# Shaping a minibinder against a pyridoxamine 5'-phosphate oxidase family protein

Our target was a pyridoxamine 5'-phosphate oxidase family protein from the Terrabacteria group, possibly a single domain of it: MSQPVTADDVPARLEEYGMIAFLVTVGGDGSPKVVHVPVLWTAGSSATSPDGTSSQPAAGVFRCTPGGGTLRNLAQPGPVTLVFPPPEPGAYSMLIDGTGRVMDDESGTADLLEVSFRGGVLHRPAPAVPGDQARC

We began with this 71-residue minibinder: HRSPREKEDRLARLVLSFIREVMKEEGLTEEEYLELFREKLAEEDLSAEDREYPIRMFRAFLRQYFRSQQQ

Co-folded model of the target and the binder:
Amino acid sequence: MSQPVTADDVPARLEEYGMIAFLVTVGGDGSPKVVHVPVLWTAGSSATSPDGTSSQPAAGVFRCTPGGGTLRNLAQPGPVTLVFPPPEPGAYSMLIDGTGRVMDDESGTADLLEVSFRGGVLHRPAPAVPGDQARC
Amino acid sequence: HRSPREKEDRLARLVLSFIREVMKEEGLTEEEYLELFREKLAEEDLSAEDREYPIRMFRAFLRQYFRSQQQ
């Protein structure tokens, strides 16, 4: 029921899915928080390891400026998920897993969230008709 | 002495801040929003090369945003 999404795939997938995603974080009490925010993608050429080897495709980050509740959930860097809903009925959702880190600006304002890409999938709801194309 | 990552963060904050303002205001065209963004970006001390990324990102957002506002 899923198809992998690599960092190299992300620019093309953002053309299909748009640049507004649901961002999911988890608070210290275990409660999930979901917000709907614009995200910007940058491929991470600065992630080249010193020895020039990496088992990952080119890494990248999403950036967004969510509200204070989401930022408080990431007082320490932690896992997050971005959910891009299907662009049309019957299409796959795109789910991106990453590590969120709150970044200060020069004035010390902590309002930017960087989400380092870890992996992604296209996920389809179970078909209403048995035997429809499912990838699992 | 900003690193490439710190420059990217700063420019992304600028783009995201303006996206938020655009989403509050309705009734302008894609080109009118883009011109407002260019005017805002001109307040920054950036080379022409450094302006390419934020303009590209903002234009991509506007194109998709206006597409979603139409049927």

The site offered a hydrophobic stretch, formed by target Met19, Ile20, Pro38, Leu40 and Leu112, together with charged residues such as Arg63, Asp111 and Glu114. The binder met it with its first and third helices. Every structure and outcome here came from prediction, and none was measured in a laboratory.

## 1. R5M + R13N

With R5M + R13N, the modelled interface deteriorated sharply, and no reliable pose emerged. On the binder's first helix, Arg5 had formed a salt bridge with target Glu114, and Arg13 one with target Asp111. Neutral side chains cannot make those bridges, a plausible cause, though we could not apportion the loss between the substitutions.

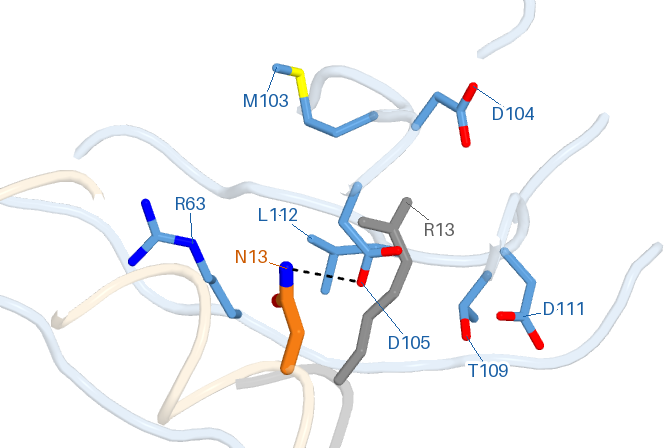
R13N near target Met103, Asp111 and Leu112, with the old side chain gray, the new one orange and target residues blue. These views use one predicted model apiece and draw its polar contacts as dashes; the discussion ignores those that don't recur across predictions.

## 2. V15L

V15L came out far behind the starting design in the prediction. Binder Val15, on the first helix, had rested against target Leu40; with leucine, the binder could not be placed with confidence. Both side chains are hydrophobic, so the trouble was probably leucine's extra length or different branching.

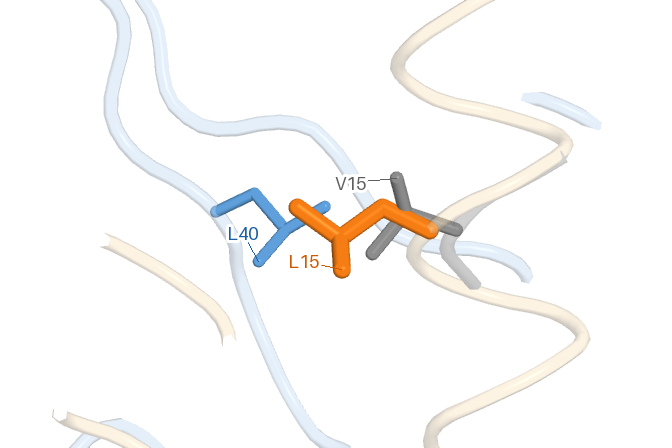
V15L beside target Leu40.

## 3. F61Y

F61Y improved the modelled interface and became the running best. On the third helix, the tyrosine kept phenylalanine's packing against target Met19 and Ile20 and also reached Pro38, which binder Ile19 let go. Binder Gln64 gained a hydrogen bond to the target's Ile20 backbone. A slightly longer aromatic side chain apparently covered this patch better.

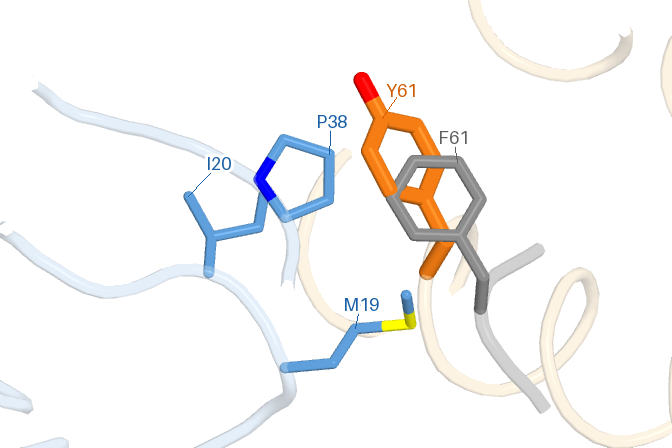
F61Y with target Met19, Ile20 and Pro38.

## 4. R13Y

Next came R13Y, which fell far behind the running best in the prediction. Binder Arg13 had bridged to target Asp111, hydrogen-bonded to the Asp104 backbone and lain against Asp105 and Leu112. Tyrosine traded all that for packing on target Thr65 and Thr109. This acidic loop seemed to need a long, positively charged partner.

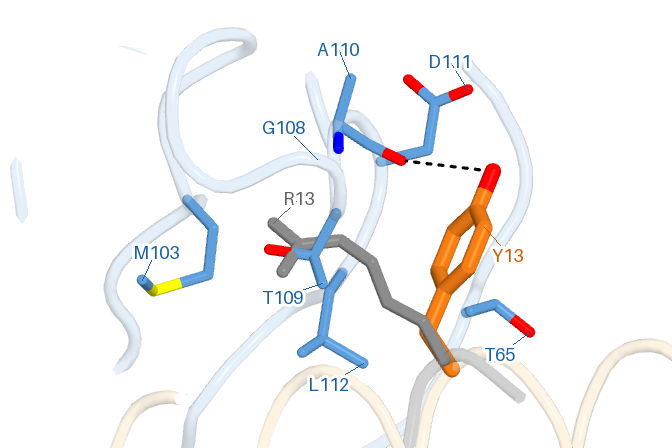
R13Y among target Thr65, Thr109, Asp111 and Leu112.

## 5. Q64I

The modelled interface deteriorated greatly with Q64I. From the third helix, binder Gln64 had touched target Gly18 and Ile20 and hydrogen-bonded to the backbone of Met19 and Ile20. Isoleucine, whose side chain cannot hydrogen-bond, only leaned on target Tyr17, and binder Tyr61 lost target Pro38. Exposed backbone here probably favored a flexible, polar neighbor.

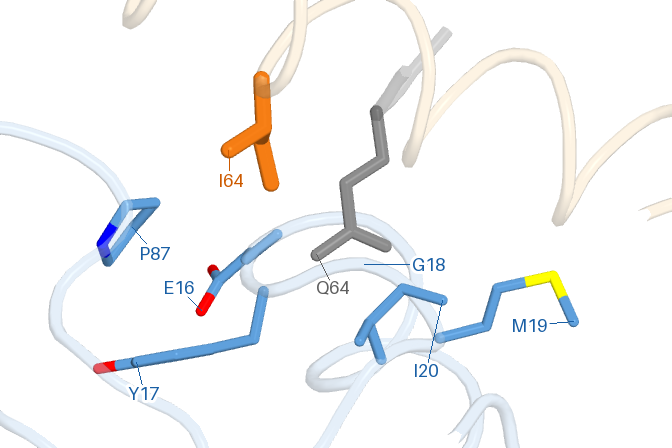
Q64I near target Tyr17, Gly18, Met19 and Ile20.

## 6. E8S

E8S put the design well behind the running best in the prediction, by a large margin. Binder Glu8, on the first helix, had packed against target Thr42 and formed a salt bridge with Arg63. Serine managed a hydrogen bond to that arginine but no longer reached Thr42. Either lost charge or lost length could have mattered.

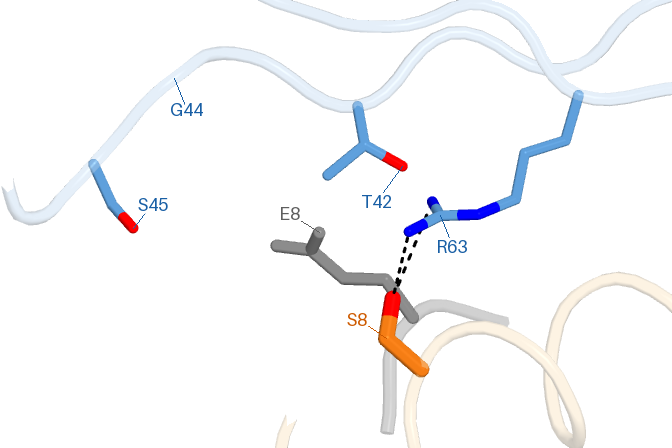
E8S with target Thr42 and Arg63.

## 7. E8Q

E8Q left the modelled interface essentially unchanged, and the running best kept Glu8. Glutamine preserved the packing on target Thr42 while giving up the salt bridge to Arg63. Set beside serine, this suggested that side-chain length mattered more here than charge.

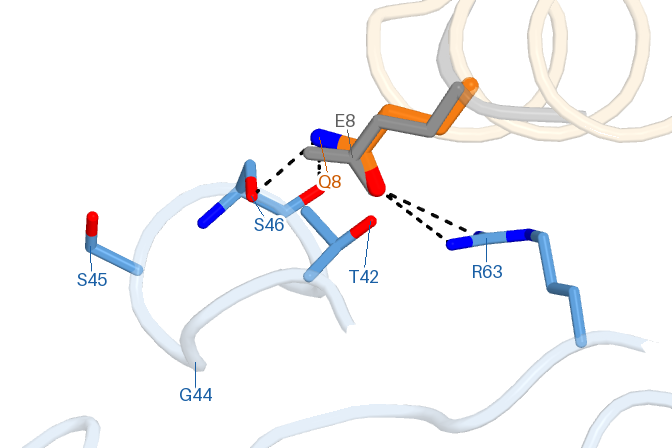
E8Q near target Thr42 and Arg63.

## 8. Y61W + S68K

Y61W + S68K came out ahead in the prediction, and both substitutions entered the running best. Tryptophan retained the packing on target Met19, Ile20 and Pro38 and added a hydrogen bond to the Met19 backbone, presumably through its ring NH. Farther along the third helix, Lys68 grazed target Glu16, Tyr17, Gly18 and Pro87, where serine had made no lasting contact. Binder Ile19 and Met23 also settled onto target Pro38. Neither substitution was tried alone, so the credit belonged to the pair.

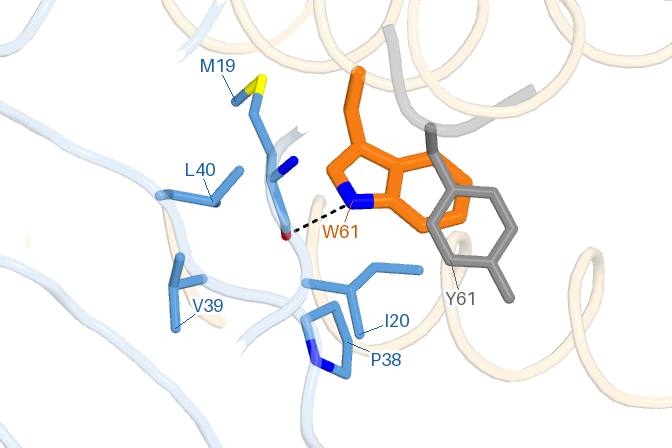
Y61W with target Met19, Ile20, Pro38 and Leu40.

## 9. R5E

Under R5E, the modelled interface deteriorated severely. Binder Arg5's salt bridge to target Glu114 gave way to a close approach of negative charges. The pose shifted, and binder Ile19 and Met23 left target Pro38. Repulsion was the likely cause, and a new bridge from binder Arg10 to target Glu106 did not compensate.

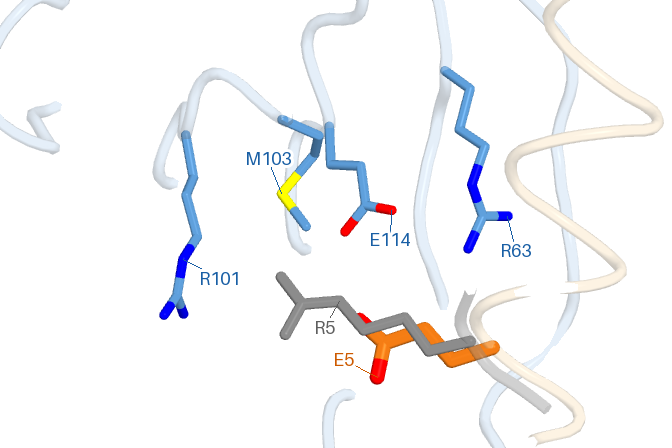
R5E near target Arg101, Met103 and Glu114.

## 10. E8Y + Q64Y

The prediction placed E8Y + Q64Y far behind the running best, without a dependable pose. Binder Glu8 had been bridging to target Arg63, and binder Gln64 resting on target Glu15. Bulky rings may have fitted poorly where flexible polar side chains had been, but either substitution could have been responsible.

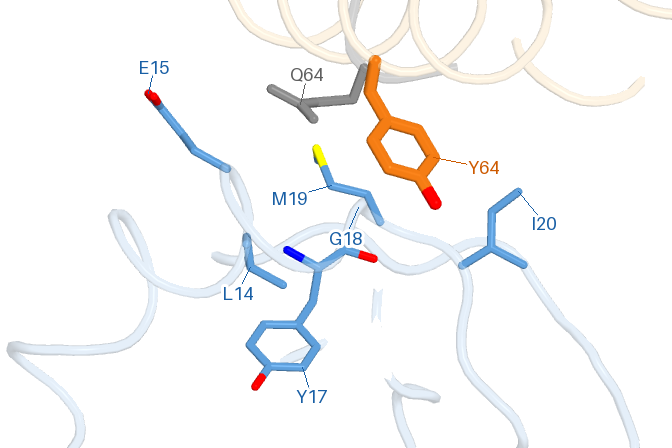
Q64Y laid onto the earlier design's pose, near target Glu15, Gly18 and Met19.

## 11. I19K + Y53R

I19K + Y53R brought a large deterioration of the modelled interface, leaving no trustworthy placement. Binder Ile19, on the first helix, had packed on target Pro38, while Tyr53, on the third, had hydrogen-bonded to target Thr42. Lysine would put charge against a hydrophobic patch, and arginine might be repelled by target Arg63. This round could not separate those possibilities.

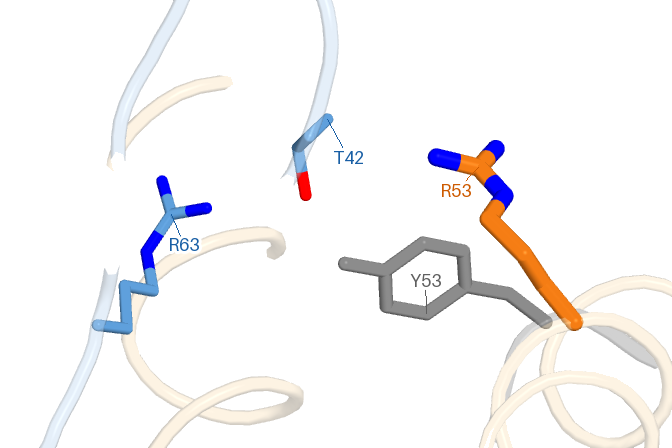
Y53R laid onto the earlier design's pose, near target Thr42 and Arg63.

## 12. P54A

With P54A, the design came out ahead in the prediction and took over as the running best. Neither proline nor alanine made steady contact with the target, and binder Met57 actually lost its packing on target Leu40, so contacts did not explain the gain. Alanine suits a helix better than proline does and may have steadied the third helix.

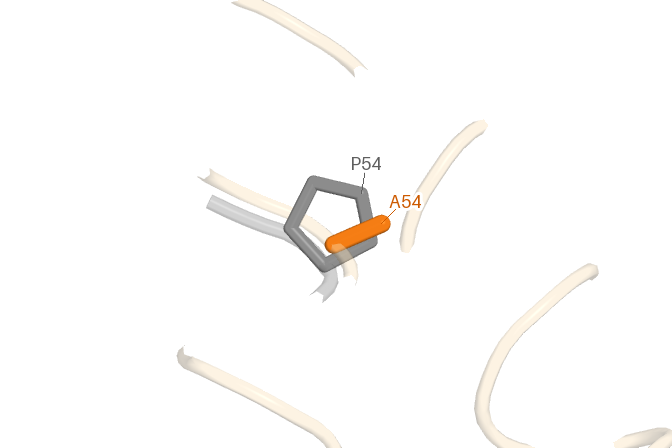
P54A, with no target residue close enough to be drawn.

## 13. Q64H

Q64H made the modelled interface deteriorate substantially, leaving it far behind the running best. Binder Gln64 had lain against target Glu15 and Met19, whereas histidine touched Ile20. Binder Leu16 lost target Arg63, and binder Ile19 and Met23 came off target Pro38. Histidine can hydrogen-bond, so polarity alone seemed insufficient; glutamine's slender, flexible shape probably mattered too.

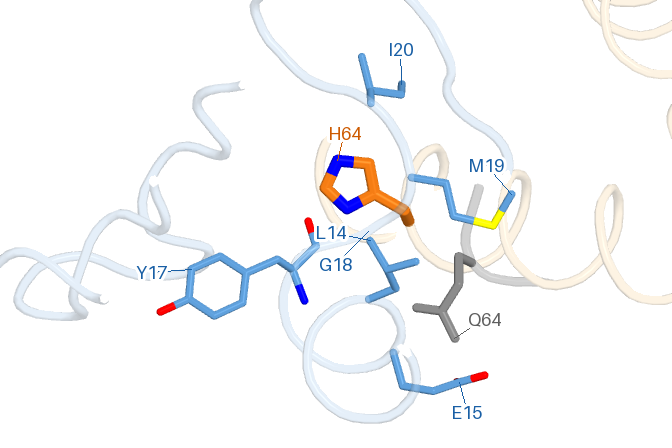
Q64H near target Glu15, Met19 and Ile20.

## 14. E8Q

Tried on the newer running best, E8Q came out about level in the prediction and was not carried forward. Binder Glu8 now only brushed target Thr42 and Arg63, while glutamine packed against Thr42. Once more, the negative charge appeared dispensable.

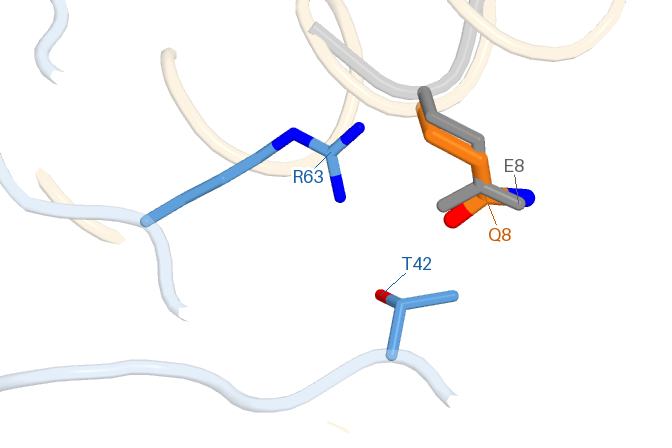
E8Q beside target Thr42 and Arg63.

## 15. R5E

R5E, applied to this same running best, finished far behind in the prediction and yielded no convincing pose. Binder Arg5 had packed on target Met103 and bridged to Glu114, despite sitting near the like-charged Arg101. Glutamate might have suited that target arginine, but facing Glu114 apparently counted for more.

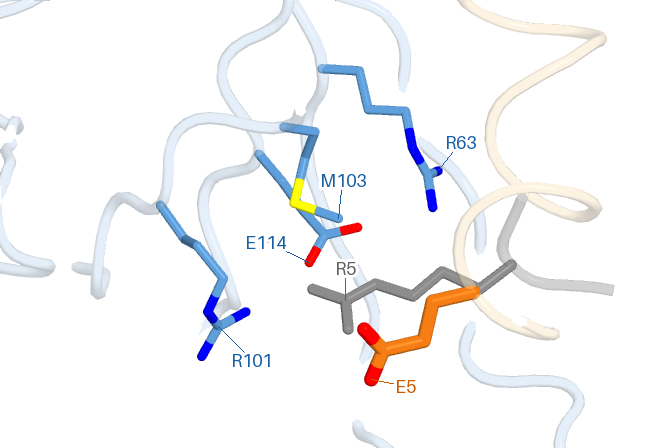
R5E among target Arg63, Arg101, Met103 and Glu114.

## 16. Y65E

The modelled interface deteriorated with Y65E. Binder Tyr65, on the third helix, had packed against target Ile20, which glutamate hardly reached. Binder Arg5 also lost target Met103, and binder Met23 lost target Pro38. A charged side chain was probably a poor replacement for a ring over this hydrophobic surface.

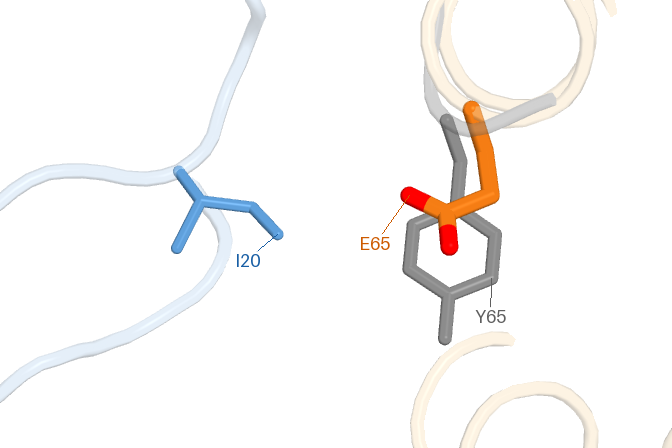
Y65E beside target Ile20.

## What this target wanted

The overall best was the design from round 12, carrying P54A + F61W + S68K. It came out far ahead of the start, with a confidently predicted interface: HRSPREKEDRLARLVLSFIREVMKEEGLTEEEYLELFREKLAEEDLSAEDREYAIRMFRAWLRQYFRKQQQ

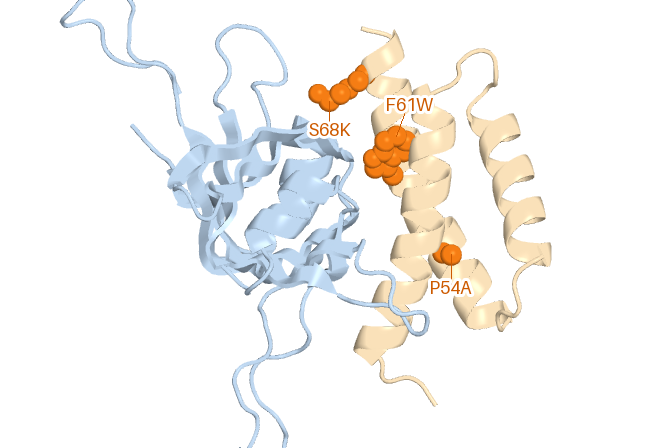
The final complex, with the target pale blue, the binder pale orange and side chains that differ from the start shown as orange spheres.

On the binder's first helix, the predictions favored long positive side chains at positions 5 and 13, facing target Glu114 and Asp111. Binder Asp9 paired with target Arg63, though it was never varied. Position 8 accepted glutamate or glutamine. Binder Val15, Leu16, Ile19 and Met23 supplied the hydrophobic contact across target Leu40 and Pro38, and position 15 preferred valine to leucine.

On the third helix, the predictions favored a large aromatic residue at position 61, over target Met19, Ile20 and Pro38, along with glutamine at 64 and tyrosine at 65. Binder Lys68, adopted together with Trp61, ended up hydrogen-bonded to the target's Tyr17 backbone. Away from the contacts, alanine was preferred to proline at binder position 54.

The predictions argued against glutamate at binder positions 5 and 65, serine at 8, tyrosine at 13, and isoleucine or histidine at 64. At this site, even an added methylene group could be costly in the model, so shape deserved as much attention as charge.